Editing a minibinder against a Marchantia polymorpha EthD domain-containing protein

The target is an EthD domain-containing protein from Marchantia polymorpha.

Target sequence: MVRRRVVLKLTGFVKRKEGMSFEEFDHHWTNNHGPLLASLPIFKEKLIKYSQIHVRQTDMNSSLSKGLPMMMGYDGIMEAYAEKMEDFVALFESEEYKSLVIPDEERFVDRSQFKMFIGYEEIHWDRDDDKSFSS

Starting binder: MTPEEQAALRAEEERNARLAARVFSVLTGVPLSYLLAKFDEGVARNDTYIKITAPDDGASIEFRLPPRPQ

Modelled complex:
């Protein structure tokens, strides 16, 4: 039996701009771009959760890890959660996103290489839920 | 699930996918009309997996329409 959590998840695969080091990309993403997004009231209003998956280059560039993020060719993964697609549209089509966020993305992201996947998250087990139902 | 309920779920997810194409268009600059035409081709085939790649190279969006819930 599978219990689906009713939230949408947008997964985006991000590649840094040519000529930028991973360290420069990673620093900007954490310290500039993330806080910029979090500063927007519409961002907090429309999304349930936003997270960044950062690649640990020293651990993932070894010959043992060669089949992981490096095979995908991406420098990071963003994940955003919303109740419905209209929430994503409202955020990304907003004037705030277009005027403030997109210009910042142009500084460190190769938008021409962006890949995107959207789906529903199916949770087969969650520690917090299980202890509620195990008695 | 009844066939009617399954059809409604699929239609809802197709609507959501078209909204996702709007988001992708904003994030990449790929023309929305191009994305919708390609998506409609996949819908006509009843695909459960649809990938659309930008006409000029590598930006892409993927849709996986939901399986049956139970």
């Amino acid at each position: 039996m599978v219990r689906r959590r009713v939230v949408l998840k947008l997964t985006g695969f991000v590649k840094r701009k040519e000529g930028m080091s991973f360290e420069e990309f990673d620093h900007h993403w954490t310290n500039n771009h993330g806080p910029l997004l979090a500063s927007l009231p519409i961002f907090k209003e429309k999304l349930i959760k936003y997270s960044q998956i950062h690649v640990r280059q020293t651990d993932m560039n070894s010959s043992l890890s060669k089949g992981l993020p490096m095979m995908m060719g991406y420098d990071g993964i963003m994940e955003a959660y919303a109740e419905k697609m209209e929430d994503f549209v409202a955020l990304f089509e907003s004037e705030e996103y277009k005027s403030l966020v997109i210009p910042d993305e142009e500084r460190f992201v190769d938008r021409s290489q962006f890949k995107m996947f959207i789906g529903y998250e199916e949770i087969h087990w969650d520690r917090d839920d299980d202890k509620s139902f195990s008695s | 699930m009844t066939p009617e309920e399954q059809a409604a779920l699929r239609a809802e997810e197709e609507r959501n996918a078209r909204l996702a194409a709007r988001v992708f268009s904003v994030l990449t600059g790929v023309p929305l009309s191009y994305l919708l035409a390609k998506f409609d081709e996949g819908v006509a085939r009843n695909d459960t997996y649809i990938k659309i790649t930008a006409p000029d190279d590598g930006a892409s969006i993927e849709f996986r329409l939901p399986p049956r819930p139970q």

All structures here are computer models, and every effect on binding is predicted from them rather than measured.

We begin with P69N, at a binder loop proline that has no stable contact with the target. Predicted binding is essentially unchanged. Asn69 also stays out of the interface, and the starting design remains the template, the best design so far.

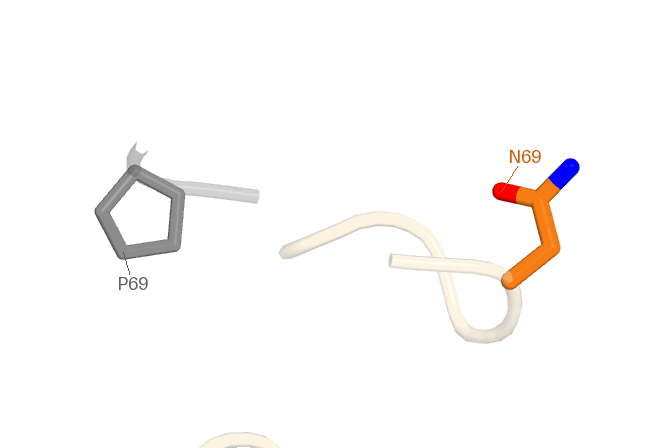
P69N, with the old binder overlaid on the new pose, shows the old side chain in gray and the new in orange, with no target residue (blue in close-ups) near enough to draw. Throughout, dashed lines are the polar contacts of just the one model drawn; the text goes by what most predictions agree on, which may be fewer bonds.

The next variant is A20L/D57N/S60L/P67E. Binder Ala20 grazes target Met85, Met116 and Ile118, binder Ser60 grazes target Phe114, Lys115 and Met116, and the other two positions make no lasting contact. The combination is expected to hurt. Leu20 rests against target Met85 and Ile118, but Leu60 is disengaged, binder Asn16 leaves Met85, and backbone hydrogen bonds to target Arg111 and Ser112 disappear. The larger Leu20 may displace the binder, though no edit is tested alone.

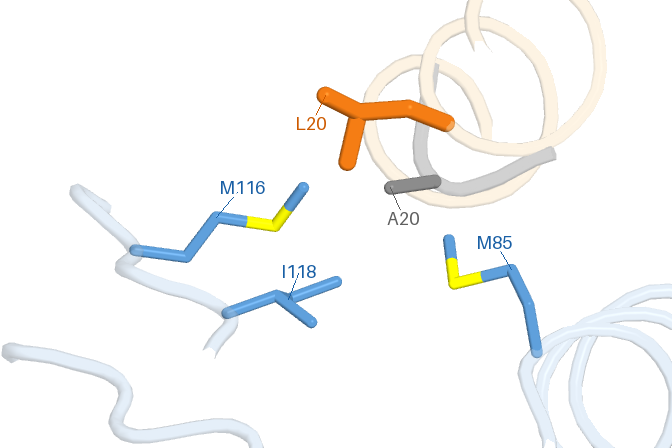
A20L beside target Met85, Met116 and Ile118.

R64E reverses a charge on the binder's second strand, where Arg64 has no regular target partner. The prediction hardly moves. Glu64 finds no partner either, which probably explains the indifference.

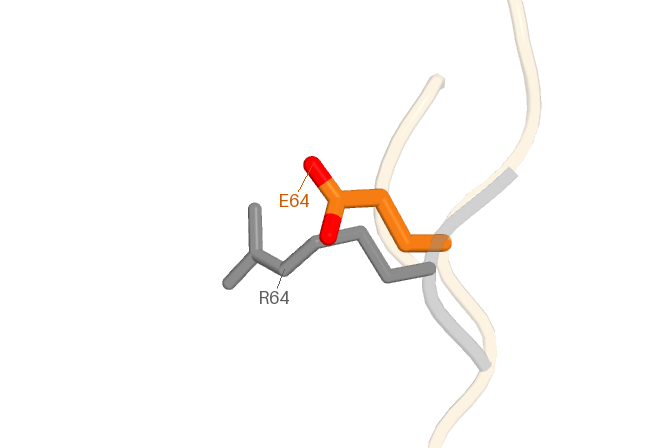
R64E, with the old binder overlaid on the new pose and no target residue in range.

S60Y enlarges the strand serine that brushes target Phe114, Lys115 and Met116. This variant is predicted to bind about as well as the template. Tyr60 lies against Lys115, a contact that apparently adds little.

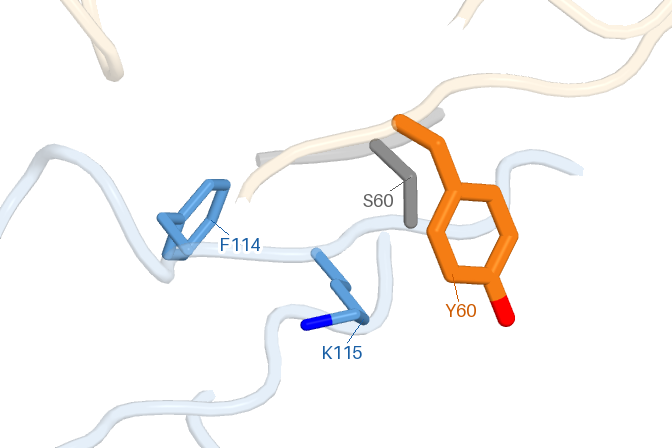
S60Y with target Phe114 and Lys115.

E13H replaces a glutamate in the binder's first helix that holds no steady contact in this template. It is expected neither to help nor to hurt. His13 likewise fails to engage the target.

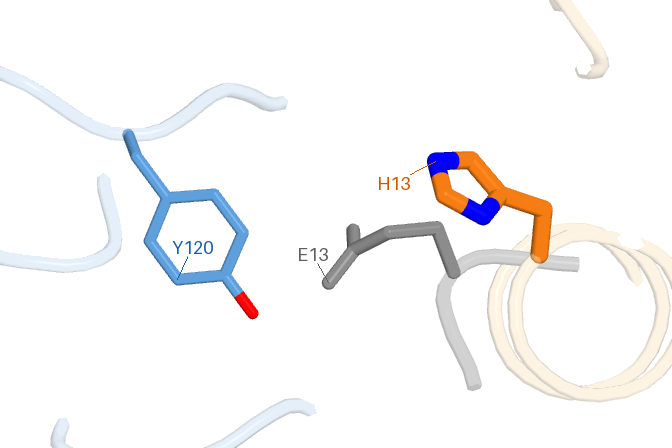
E13H near target Tyr120.

I61F alters a strand residue in glancing contact with target Met116. Predicted binding stays level. Phe61 packs against Met116 while binder Val23 loses its own contact with that methionine, so gain and loss may cancel.

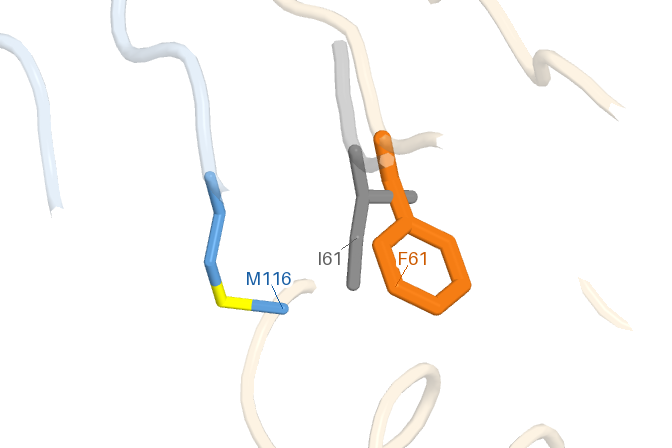
I61F next to target Met116.

A17G removes a methyl group from the first helix, at a position with no persistent target contact. The edit is predicted to strengthen binding, and this variant becomes the template. Gly17 makes no steady contact either, and glycine usually destabilizes helices, so neither the contacts nor general chemistry explain the gain.

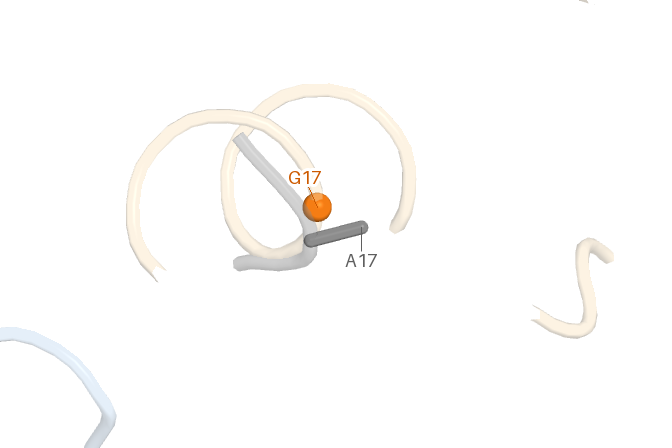
A17G, with no target residue close enough to show.

L19K puts a charge where binder Leu19 sits against target Met85, Glu86 and Val89. The result is a comparable predicted binder, and the edit is not kept. The long lysine chain preserves that packing and forms a salt bridge with Glu86, but binder Arg15 loses its bridge to the same residue. One pairing seems simply to replace another.

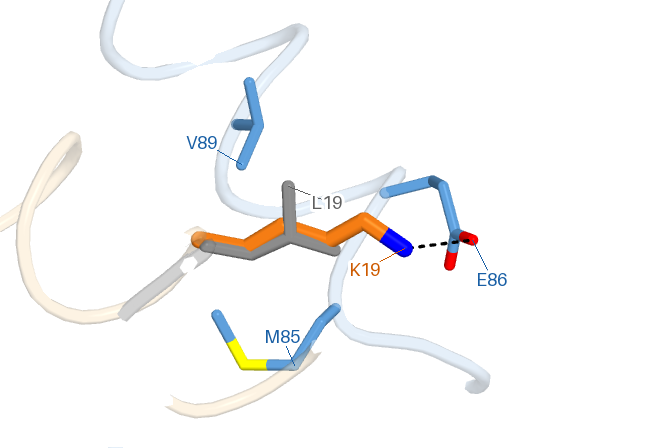
L19K among target Met85, Glu86 and Val89.

G58R changes a binder loop glycine that makes a backbone hydrogen bond to target Lys115. It is predicted to weaken binding. Yet Arg58 keeps that bond and adds a salt bridge to target Asp110, a hydrogen bond to Ser112 and packing against Gln113. These contacts do not explain the loss; perhaps the loop needs the backbone freedom of glycine.

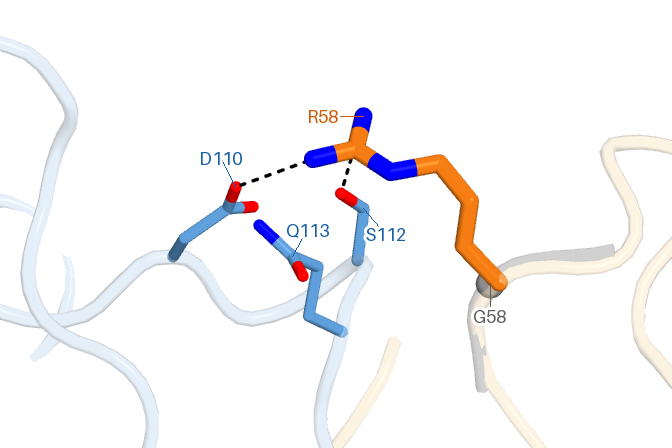
G58R with target Asp110, Ser112 and Gln113.

R15E reverses the binder charge that pairs with target Glu86. Binding is expected to stay much the same. Glu15 has no stable contact, suggesting that this salt bridge is dispensable.

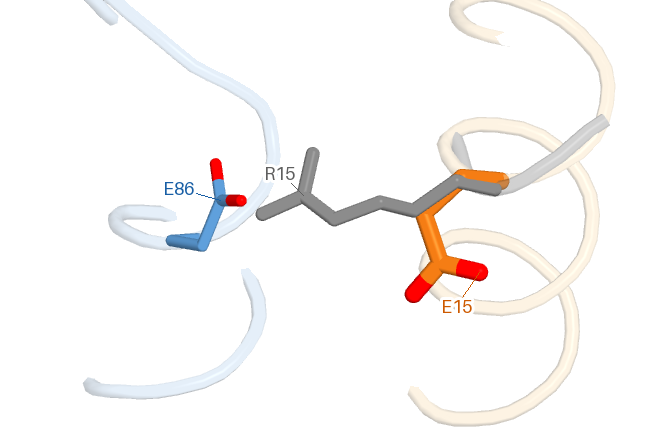
R15E and target Glu86.

In S33D/D57G/E62S/F63L, only binder Glu62 starts with any target contact, lightly touching Met116 and Phe117. The variant is a better predicted binder, and all four edits join A17G in the template. Ser62 now hydrogen-bonds backbone to backbone with target Met116, while the other new residues stay off the target. In this model, binder Ser60 also pairs with the backbone of target Phe114 and Met116, and binder Glu13 packs against and hydrogen-bonds to target Tyr120. Better pairing between binder and target strands is a plausible cause, but no single edit can take the credit.

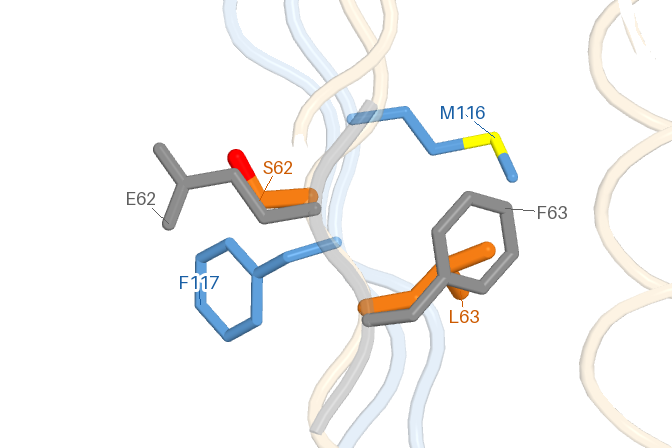
E62S/F63L alongside target Met116 and Phe117.

Now consider F24Y/D56E/A59K/I61S. Binder Phe24 lies against target Phe114 and Met116, and binder Ile61 against Met116. In the binder's loop, Asp56 skims target Ser112 and Ala59 bonds to its backbone. This variant is a far poorer predicted binder. Tyr24 retains only Met116, Glu56 is disengaged, Lys59 leans on target Lys115, and Ser61 merely brushes it. Despite new contacts elsewhere, binder Gly58 loses its bond to Lys115 and binder Glu13 leaves target Tyr120. Putting polar groups on a hydrophobic patch may be costly, although the loop edits could matter too.

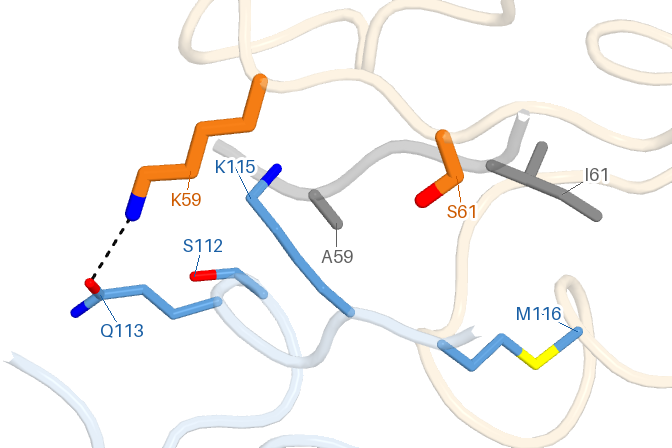
A59K/I61S, with the old binder overlaid on the new pose, beside target Ser112, Gln113, Lys115 and Met116.

L27A/T28I/A59T/I61W revisits Ala59 and Ile61, partners of target Ser112 and Met116. It also changes binder Leu27, which nestles among target Phe92, Tyr97 and Phe114, and binder Thr28, which meets Phe114. The set is expected to hurt badly. Ala27 touches target Phe92 and Met116 but not Tyr97 or Phe114, while Ile28 keeps Phe114. Thr59 trades the Ser112 bond for packing on target Lys115, and Trp61 leaves Met116. Some contacts form elsewhere, but those of binder Glu13 and Gly58 are lost again. An underfilled aromatic pocket and an oversized strand residue are both possible causes.

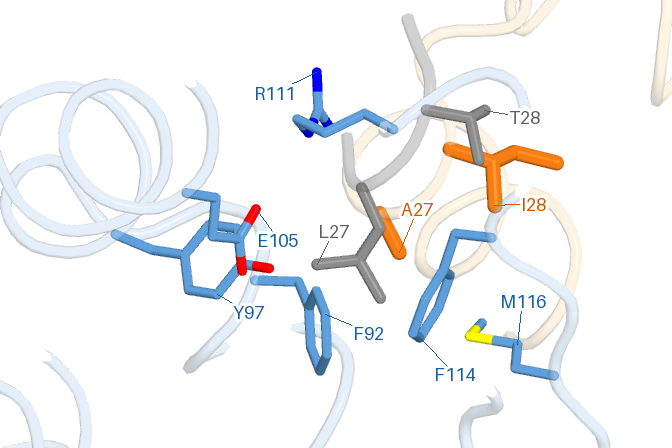
L27A/T28I with target Phe92, Tyr97, Glu105, Arg111, Phe114 and Met116.

R22E/F24V/L27I/D56E replaces binder Arg22, which forms a salt bridge with target Glu93, along with Phe24 and Leu27 on the hydrophobic patch and Asp56 near target Ser112. Predicted binding weakens sharply. Glu22 places a negative charge near Glu93, Val24 loses target Phe114, Ile27 exchanges target Tyr97 for Met116, and Glu56 has no partner. Binder Val23 and Glu13 also lose target Met116 and Tyr120, respectively. Repulsion and poorer packing probably contribute, in unknown proportions.

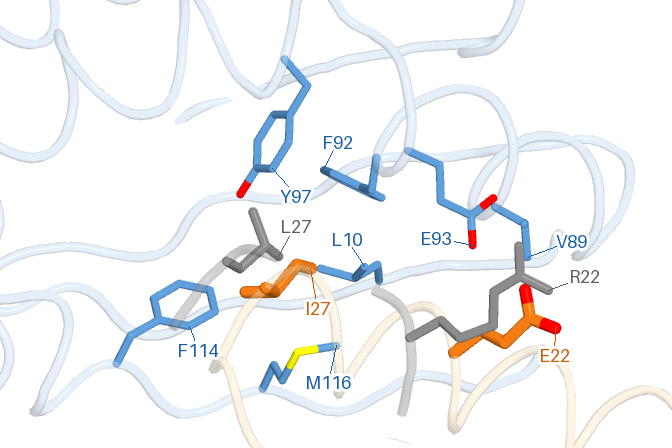
R22E/L27I with target Leu10, Val89, Phe92, Glu93, Tyr97, Phe114 and Met116.

P3K changes a proline near the binder's amino terminus that does not engage the target. The predicted effect is neutral. Lys3 stays free as well, presumably too remote to matter.

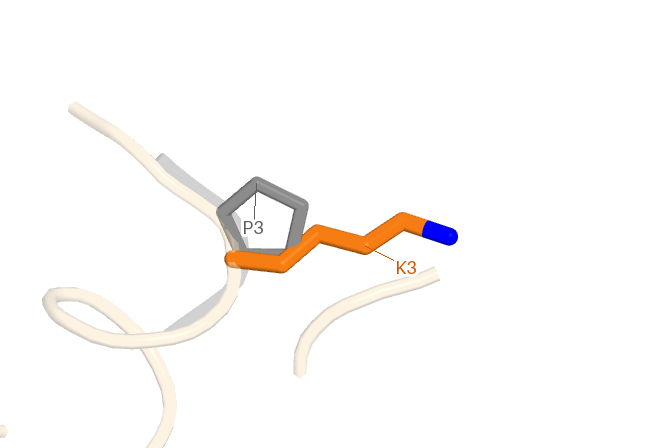
P3K, with no target residue within drawing range.

L19I swaps the binder leucine against target Met85, Glu86 and Val89 for its isomer. The edit is predicted to weaken binding greatly. Ile19 keeps Met85 and Val89 but loses Glu86, and binder Glu13 parts from target Tyr120. Since lysine is tolerated here in an earlier template, shape seems to matter more than hydrophobicity: branching next to the backbone may keep the helix from seating well.

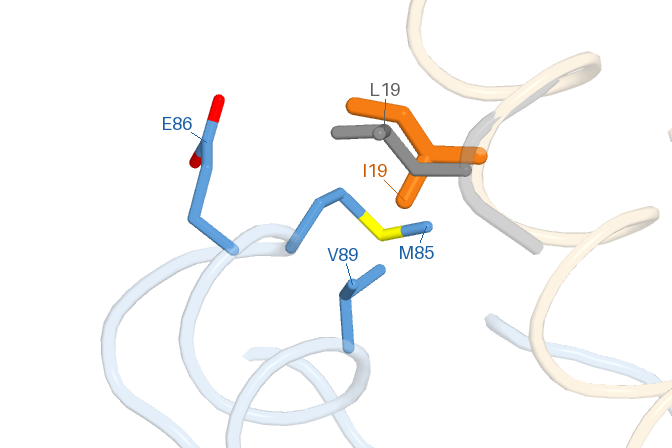
L19I against target Met85, Glu86 and Val89.

The best design overall carries A17G/S33D/D57G/E62S/F63L. It is a far better predicted binder than the start, and its interface is modelled with confidence.

Final binder: MTPEEQAALRAEEERNGRLAARVFSVLTGVPLDYLLAKFDEGVARNDTYIKITAPDGGASISLRLPPRPQ

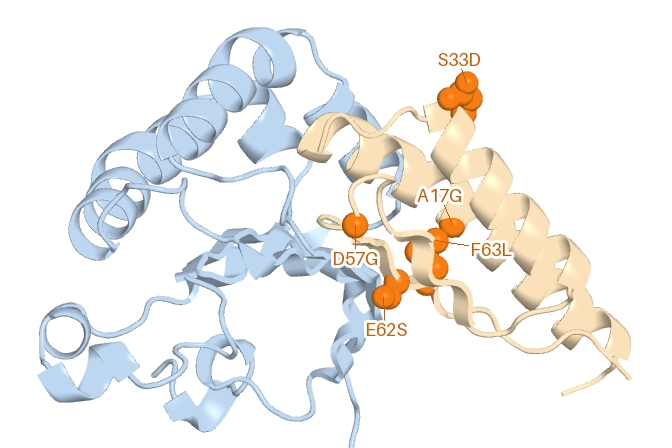
The final complex, with the target in pale blue, the binder in pale orange and side chains that differ from the start as orange spheres.

For this target, the predictions favor a hydrophobic helix face beside a paired strand. On the binder's helix, Leu19 covers target Met85, Glu86 and Val89, and appears to need a long side chain unbranched at the beta carbon. Binder Val23, Phe24, Val26, Leu27 and Thr28 cover the patch around target Phe92, Tyr97, Phe114 and Met116. Keeping phenylalanine at 24, leucine at 27 and Arg22 opposite target Glu93 is favored, though that evidence comes from combined edits. The charge at binder position 15 matters little.

Along the binder's loop and strand, the predictions favor small residues that make backbone hydrogen bonds, namely Gly58, Ala59, Ser60 and Ser62, although position 60 tolerates tyrosine. Position 61 suits isoleucine or phenylalanine against target Met116. Binder Gly17 is favored for reasons that remain unclear. The predictions discourage isoleucine at 19, arginine at 58, and combinations that shrink the hydrophobic side chains, make them polar or set an acid beside target Glu93. Added side-chain contacts alone do not reliably improve predicted binding.